Our target was a Crp/Fnr family transcriptional regulator from Bacillaceae. Its site was a patch of hydrophobic strand residues, bordered by charged loops and a helix.

The target sequence: MTATVLKMTNEKVVNTHIFSKDSINILKQKMSTIHVRSGDYLYYEGDSIDKIYYILVGSINLYKSTEDGKILTLNYFEADDMFGDCTSSSKRGSMENAKAIEDSVVGVIDKHDIEILLWENRNFSMEFTKWVSFSQQLTQTKLRDLMFFGKNGALASVLIRMTNTYGIQEGDMWRITKKFTHDEISSFIGTPRETVTRMLNQLKKDGIIQYEKGYLTVYNLNSLRQICRCDDCPLQVCRL

The starting nanobody, numbered sequentially along its chain: EVQLVESGGGLVQAGGSLRLSCVASGIGARLYTMAWYRQPPGNERDWVATIAGDDTYYADSVKGRFTVSRDNAKNTLYLQMNSLEPEDTATYYCWDMKKKIWGQGTLVTVSS

Here is the predicted structure of the unmutated complex.
Amino acid sequence: MTATVLKMTNEKVVNTHIFSKDSINILKQKMSTIHVRSGDYLYYEGDSIDKIYYILVGSINLYKSTEDGKILTLNYFEADDMFGDCTSSSKRGSMENAKAIEDSVVGVIDKHDIEILLWENRNFSMEFTKWVSFSQQLTQTKLRDLMFFGKNGALASVLIRMTNTYGIQEGDMWRITKKFTHDEISSFIGTPRETVTRMLNQLKKDGIIQYEKGYLTVYNLNSLRQICRCDDCPLQVCRL
Amino acid sequence: EVQLVESGGGLVQAGGSLRLSCVASGIGARLYTMAWYRQPPGNERDWVATIAGDDTYYADSVKGRFTVSRDNAKNTLYLQMNSLEPEDTATYYCWDMKKKIWGQGTLVTVSS
């Protein structure tokens, strides 16, 4: 890893990277657009969605909550990320909430239009299948990261994923260019805020990170990798 | 340190046109994803248009009548408003999504 390479000159980490330009253009021709205000919902847990959503501008948080109010962020999606459910299992509804973190412009593609594309276009069908497989791999790696190596491993994995998604290398360190509160970090790993605060303070004390004005700096990425026993996942799977 | 200043508002007859400008100034005033919002008298702020890269998006109420554009050399965002209606009366604000800053607003009044 060279100290002079800046991540901002690299391709963005989005889950639609598997689709060709032609396939993305076809999707964009089929979508209708909606505006969702910050804090408003695209859908709630239990809703019948039968739609694919494509984020054109902004950010959407997919999360699940427990009856006692605990929150687990499943996905933190931004522009050019795609999500949704085209299954015919309408009785169950959505397994998560989709909430806009900031004012967003979202493309909406109905199940019917997706089914037509899948039937008519072989290249799109192969890319869509890979997209579903890739999304499942992302979920499996996050599950491993949350469960196998304790709370410290879970936090380390989230910090690595933040670095992969938002990090810019500056000399010997990585600066995460997006603000994250302790509450937001706690929702990524499903751990109480005060526990995250203690763990972050320990990482600061150990010289592994810095946290100033909501911005994280990672001084020692390899230490984080050892805490969570990180495998070399593709960058597109090992994202936030 | 970055400031957004809107201009070009005023009183115009229904059916008329106005062009709003939003000039970004200060260190780091480069424009990225930008938006126009409006606040009608006594109402909440409403989204009008967004420009992201070469792509533009519009609220249904203004589609076909309003055009958002920008000139990055001048750090200026524009809103061309044609076929104005009394319902377009509002204070118009520019919004920088990356920097999370608002302009001060410019009042547009459309008389019947």

Nothing here was measured; every structure and outcome was predicted.

At the outset, the binder's CDR2 and CDR3 loops gathered around target Val57, while its framework met target His35, Arg37, Asp103 and Val105. Each mutant was built on the best design so far, the incumbent, and compared with it.

## Mutant 1

With methionine 97 to tyrosine, in CDR3, the binder's predicted hold tightened. The ring still lay against target Val57 but gave up Glu102. Binder Thr33 also reached Val57 as binder Thr50 and Tyr57 left it, so the gain may have come from repacking around that valine. This became the incumbent.

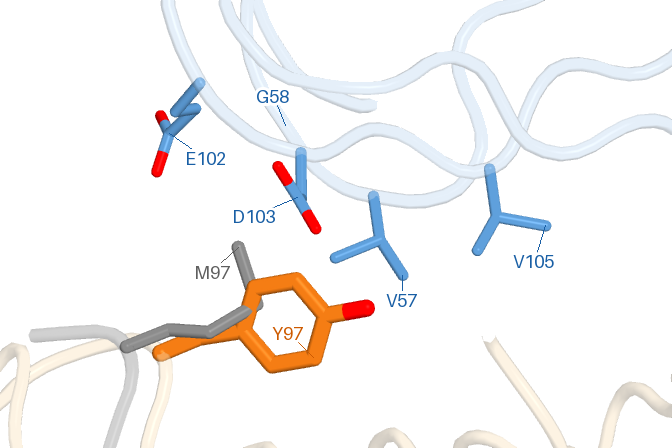
Methionine 97 (gray) to tyrosine (orange), with target residues including Val57 and Glu102 in blue. Here and below, any dashes link polar atoms that lie close in one sampled model; a bond that most other predictions lack is treated as absent in the text.

## Mutant 2

The binder with threonine 33 to serine, in CDR1, matched the incumbent in predicted binding. Losing a methyl group left it only grazing target Val57, apparently at little cost. Threonine stayed.

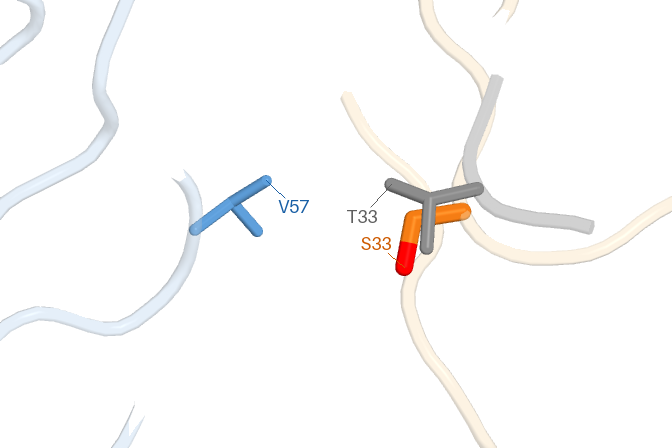
Threonine 33 to serine, beside target Val57.

## Mutant 3

Next came arginine 30 to serine and threonine 33 to asparagine in CDR1, with threonine 50 to leucine and tyrosine 57 to phenylalanine in CDR2. Predicted binding improved.

Where binder Thr50 had touched target Val105, leucine covered Leu56, Val57 and Val105. Binder Phe57 kept target Thr33 and Leu56 and traded Val105 for Lys28. Binder Asn33 stayed on Val57, and position 30 remained outside the interface. Better hydrophobic coverage plausibly outweighed a lost hydrogen bond from binder Tyr37 to target Asp103, though no substitution was isolated. All four were carried forward.

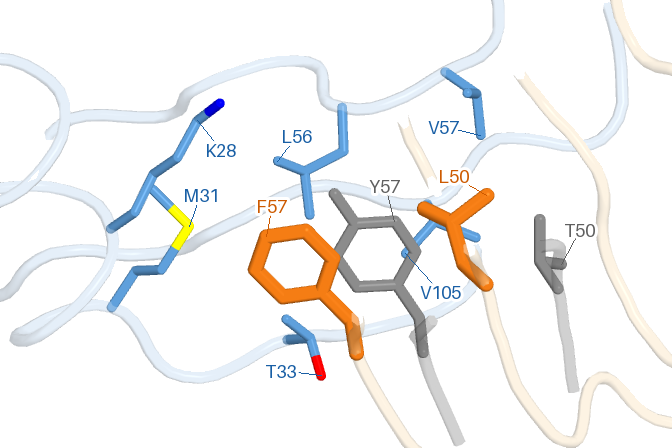
Tyrosine 57 to phenylalanine and threonine 50 to leucine, with target Lys28, Leu56, Val57 and Val105.

## Mutant 4

Carrying tyrosine 97 to aspartate, the binder fell far short of the incumbent in predicted binding. A ring resting on target Val57 became a small charged group, and no reliable pose emerged to explain the loss. The incumbent stood.

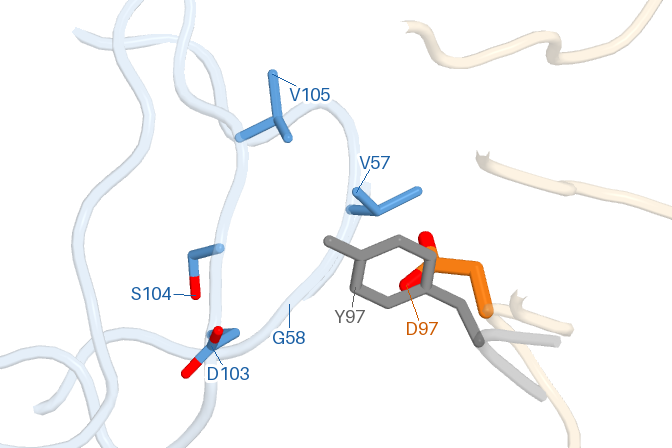
Tyrosine 97 to aspartate, laid onto the earlier pose near target Val57, Gly58 and Asp103.

## Mutant 5

According to the prediction, aspartate 55 to serine, tyrosine 97 to aspartate and lysine 99 to arginine together made the binder better at holding the target.

The pose shifted. In CDR2, Ser55 rested against target Lys28 in place of a salt bridge. In CDR3, Asp97 touched target Val57 and hydrogen-bonded to the Gly58 backbone, despite the like charge of nearby Glu102. Position 99 had no lasting contact before or after. Binder Asn33 left Val57 to bond with the target's Leu56 backbone, the backbone of binder Ala52 bonded to Lys28, and binder Phe57 reached target Met31.

So the aspartate that had fared badly alone was now accommodated, perhaps because its companions let the binder settle differently. This became the incumbent.

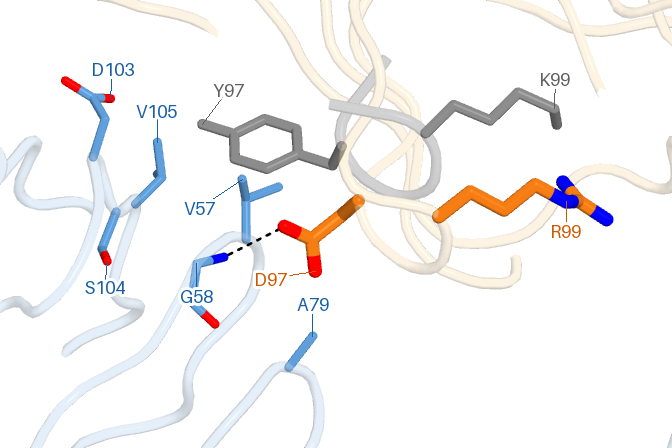
Tyrosine 97 to aspartate and lysine 99 to arginine, with target Val57 and Gly58.

## Mutant 6

After asparagine 33 to valine, leucine 50 to threonine and phenylalanine 57 to tyrosine, the binder ended up far weaker in the prediction, with no dependable pose. Valine could not supply asparagine's hydrogen bond to target Leu56, and the other two probably suited the hydrophobic patch less well. None was kept.

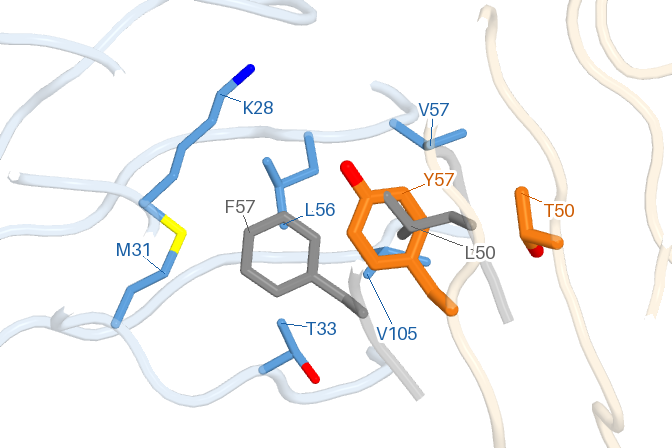
Phenylalanine 57 to tyrosine and leucine 50 to threonine, with target Met31, Leu56 and Val105.

## Mutant 7

With serine 55 to tyrosine, tyrosine 58 to arginine and tryptophan 95 to valine, the modelled hold loosened greatly. In a shifted pose, position 55 left target Lys28 for Thr33, Leu56 and Val105, while 58 and 95 lost their faint contacts. Binder Asn33 lost its hydrogen bond, and binder Glu44 its salt bridge to target Arg37. The new ring may have displaced the binder, and the incumbent remained.

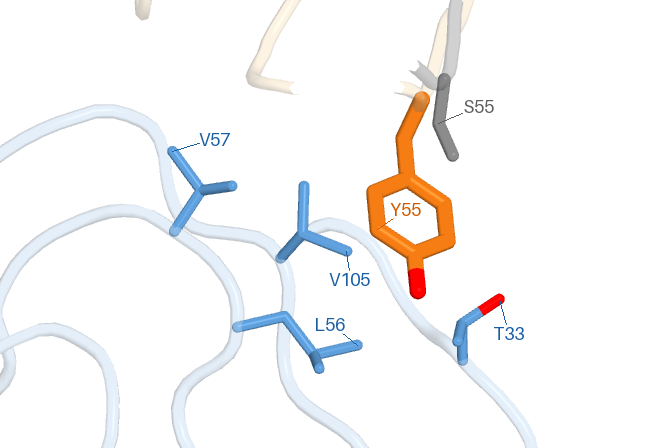
Serine 55 to tyrosine near target Thr33, Leu56 and Val105, with the old binder laid onto the new pose.

## Mutant 8

The binder with leucine 50 to phenylalanine, alanine 52 to leucine and tyrosine 58 to isoleucine badly underperformed the incumbent in predicted binding and was dropped. It could not be placed with confidence. Larger CDR2 side chains may have crowded target Lys28 and Leu56.

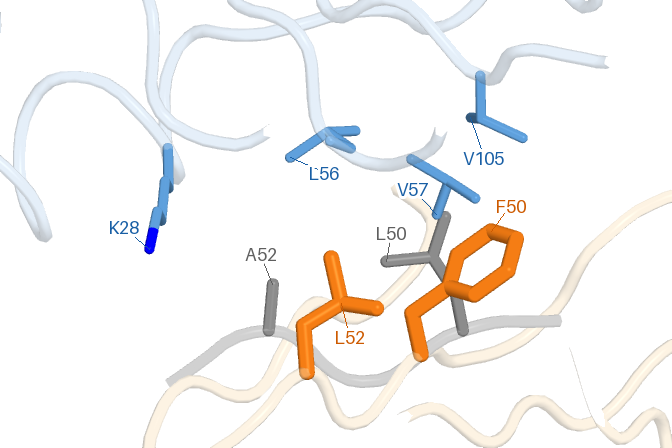
Leucine 50 to phenylalanine and alanine 52 to leucine, with target Lys28, Leu56, Val57 and Val105.

## Mutant 9

After phenylalanine 57 to isoleucine, predicted binding was reduced. The ring had spanned target Lys28, Met31, Thr33 and Leu56, whereas isoleucine reached only Leu56. New framework contacts with target His35 and Asp103 did not compensate. Reach seemed to matter as well as hydrophobicity, and phenylalanine stayed.

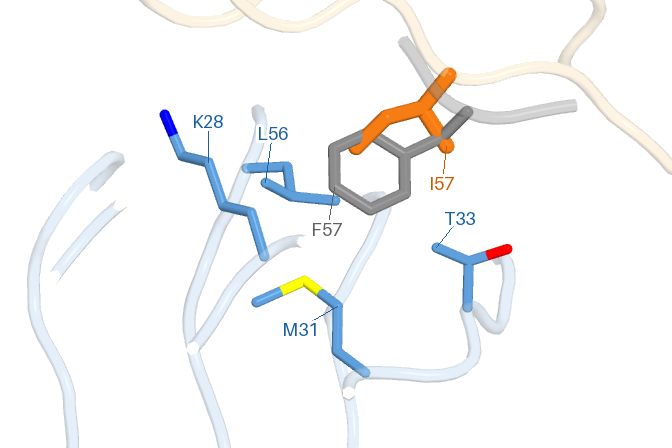
Phenylalanine 57 to isoleucine, with target Lys28, Met31, Thr33 and Leu56.

## Mutant 10

Carrying phenylalanine 57 to tyrosine, aspartate 97 to serine and lysine 98 to serine, the binder fell far below the incumbent in computed binding. Tyr57 lost target Lys28 and Met31, Ser97 lost the bond to target Gly58, and Ser98 lost a glancing contact with target Glu11. The hydrogen bonds from binder Asn33 and Ala52 also went, suggesting a wider loosening. Nothing was retained.

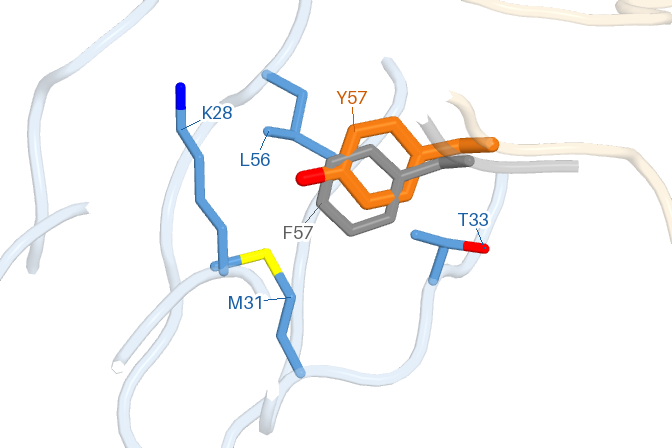
Phenylalanine 57 to tyrosine, with target Lys28, Met31, Thr33 and Leu56.

## Mutant 11

According to the prediction, asparagine 33 to leucine, serine 55 to aspartate and aspartate 97 to tyrosine made the binder worse at holding the target. The pose shifted, Leu33 and Tyr97 leaned on target Val57, and Asp55 regained its salt bridge to target Lys28. That apparently did not repay the lost backbone hydrogen bonds and the broken salt bridge from binder Lys100 to target Glu102. The incumbent stood.

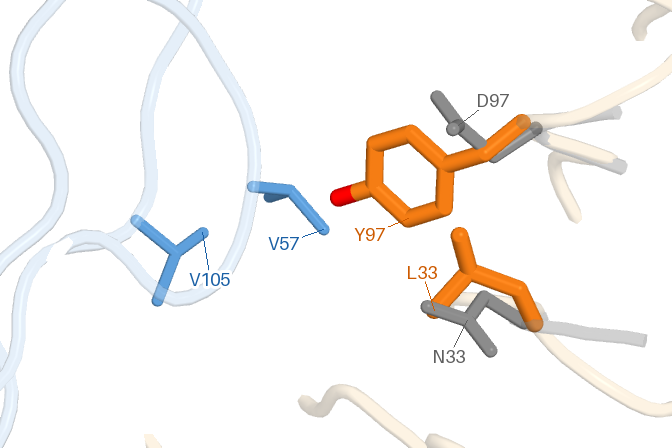
Aspartate 97 to tyrosine and asparagine 33 to leucine near target Val57 and Val105, with the old binder laid onto the new pose.

## Mutant 12

With alanine 52 to arginine, serine 55 to leucine and aspartate 97 to serine swapped in, the binder came out far weaker in the prediction and was discarded. Arg52 reached target Asp80 and the Leu56 backbone, and Leu55 stayed on target Lys28. However, binder Asn33 and position 97 lost their hydrogen bonds, and binder Lys100 approached target Lys178, a like charge. Those costs seemingly outweighed the new salt bridge to Asp80.

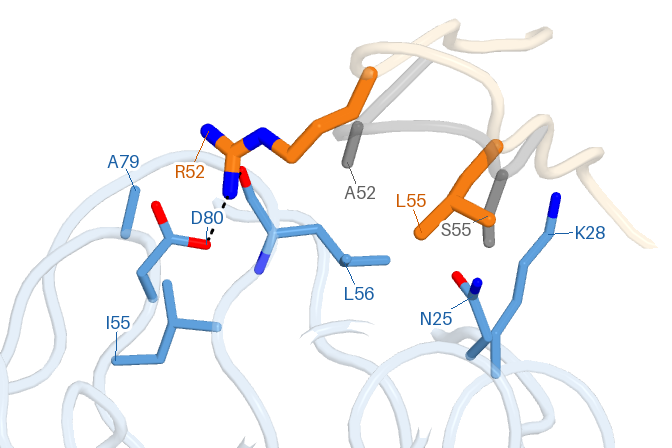
Alanine 52 to arginine and serine 55 to leucine, with target Lys28, Leu56 and Asp80.

## Mutant 13

With aspartate 54 to asparagine, phenylalanine 57 to tyrosine and lysine 98 to tyrosine, the predicted hold loosened sharply. Neutral asparagine could not keep CDR2's salt bridge to target Lys21, but without a trustworthy pose the cause stayed unclear. The mutant was set aside.

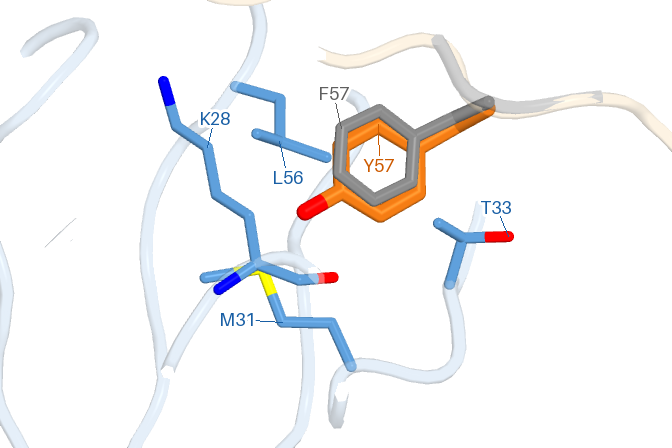
Phenylalanine 57 to tyrosine, laid onto the earlier pose near target Lys28, Met31, Thr33 and Leu56.

## Mutant 14

The binder with asparagine 33 to lysine, alanine 35 to valine, alanine 52 to valine and aspartate 54 to alanine trailed far behind the incumbent in modelled binding. Lys33 preserved the bond to target Leu56, and Val35 still only brushed target Val57. The likelier damage was the loss of links from binder positions 52, 54 and 97 to target Lys28, Lys21 and Gly58, respectively. None was adopted.

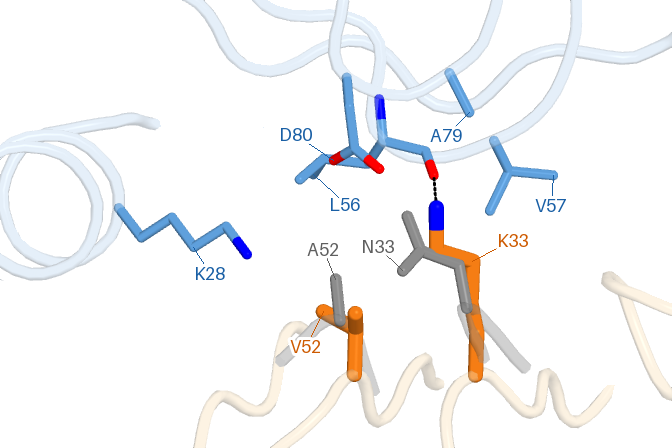
Asparagine 33 to lysine and alanine 52 to valine, with target Lys28 and Leu56.

## Mutant 15

After tyrosine 32 to lysine, tyrosine 58 to asparagine and tryptophan 95 to phenylalanine, expected binding was essentially unchanged. Position 32 stayed clear of the target, 58 still skimmed target Thr33, and Phe95 settled against target Val57. These peripheral positions seemed tolerant of such changes, and the incumbent remained.

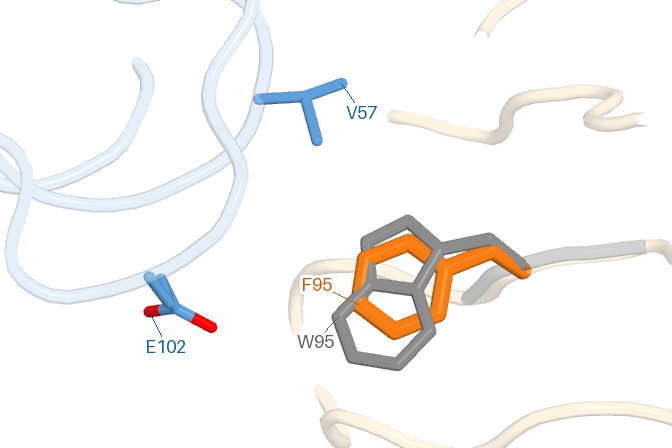
Tryptophan 95 to phenylalanine, with target Val57 and Glu102.

## Mutant 16

Carrying leucine 50 to threonine, phenylalanine 57 to tyrosine and aspartate 97 to methionine, the binder greatly underperformed the incumbent in predicted binding. It took a different pose, with Thr50 and Met97 at target His35, and Tyr57 on the target residues Leu50 had covered. Those contacts were presumably poor replacements, and the mutant was dropped.

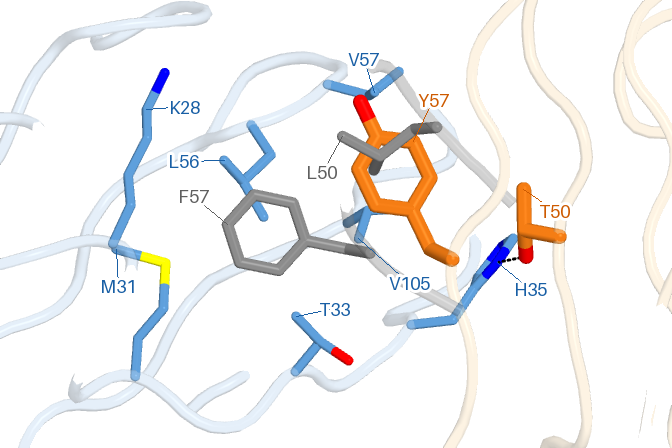
Phenylalanine 57 to tyrosine and leucine 50 to threonine, with target His35, Leu56, Val57 and Val105.

## Mutant 17

According to the prediction, tyrosine 32 to lysine, leucine 50 to arginine and serine 55 to alanine made the binder far worse at holding the target. No convincing pose emerged. A charge facing target Leu56, Val57 and Val105 was a plausible culprit, though untested alone. The incumbent stayed.

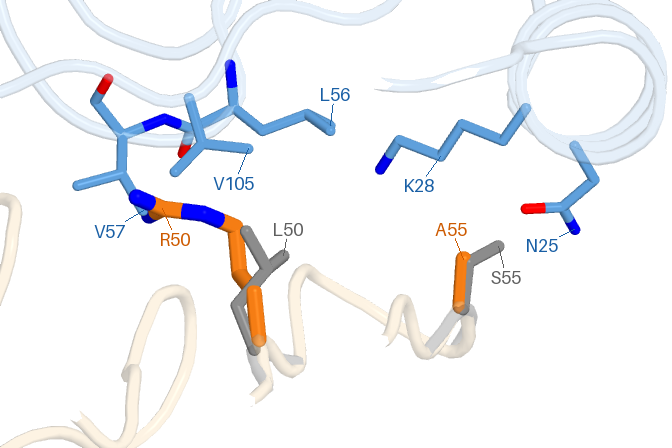
Leucine 50 to arginine and serine 55 to alanine, laid onto the earlier pose near target Lys28, Leu56, Val57 and Val105.

## What the predictions favored

The best design overall was mutant 5, predicted to bind far better than the starting nanobody, with a confidently modelled interface.

Its sequence: EVQLVESGGGLVQAGGSLRLSCVASGIGASLYNMAWYRQPPGNERDWVALIAGDSTFYADSVKGRFTVSRDNAKNTLYLQMNSLEPEDTATYYCWDDKRKIWGQGTLVTVSS

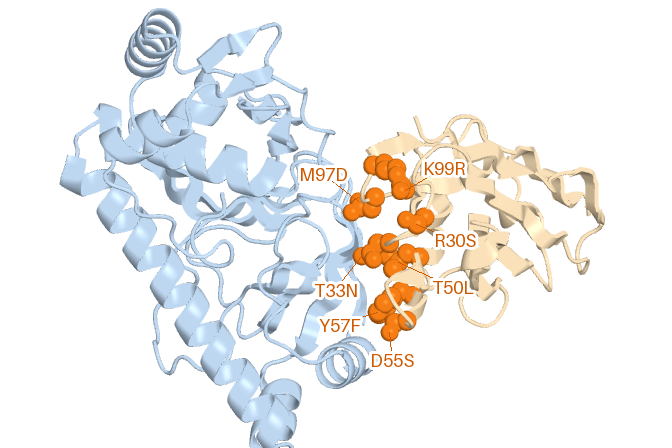
The final complex, with the target pale blue, the binder pale orange and side chains that differ from the start as orange spheres.

At the hydrophobic center, the predictions favored binder Leu50 over target Leu56, Val57 and Val105, and binder Phe57 reaching toward Lys28 and Met31. Around it, they favored hydrogen bonds involving backbone atoms: binder Asn33 to target Leu56, a small Ala52 to target Lys28, and Asp97 to target Gly58, the last only alongside binder Ser55 and Arg99. At the rim, binder Asp54 paired with target Lys21, binder Glu44 and Asp46 with target Arg37, and binder Lys100 with target Glu102, while framework Trp47 covered target His35 and Val105.

The predictions argued against isoleucine at binder position 57 and against introducing Asp97 alone. Less directly, since these came only in combinations, they disfavored replacing Leu50, restoring Tyr57, adding bulk at 52 or 55, and removing the charge at 54.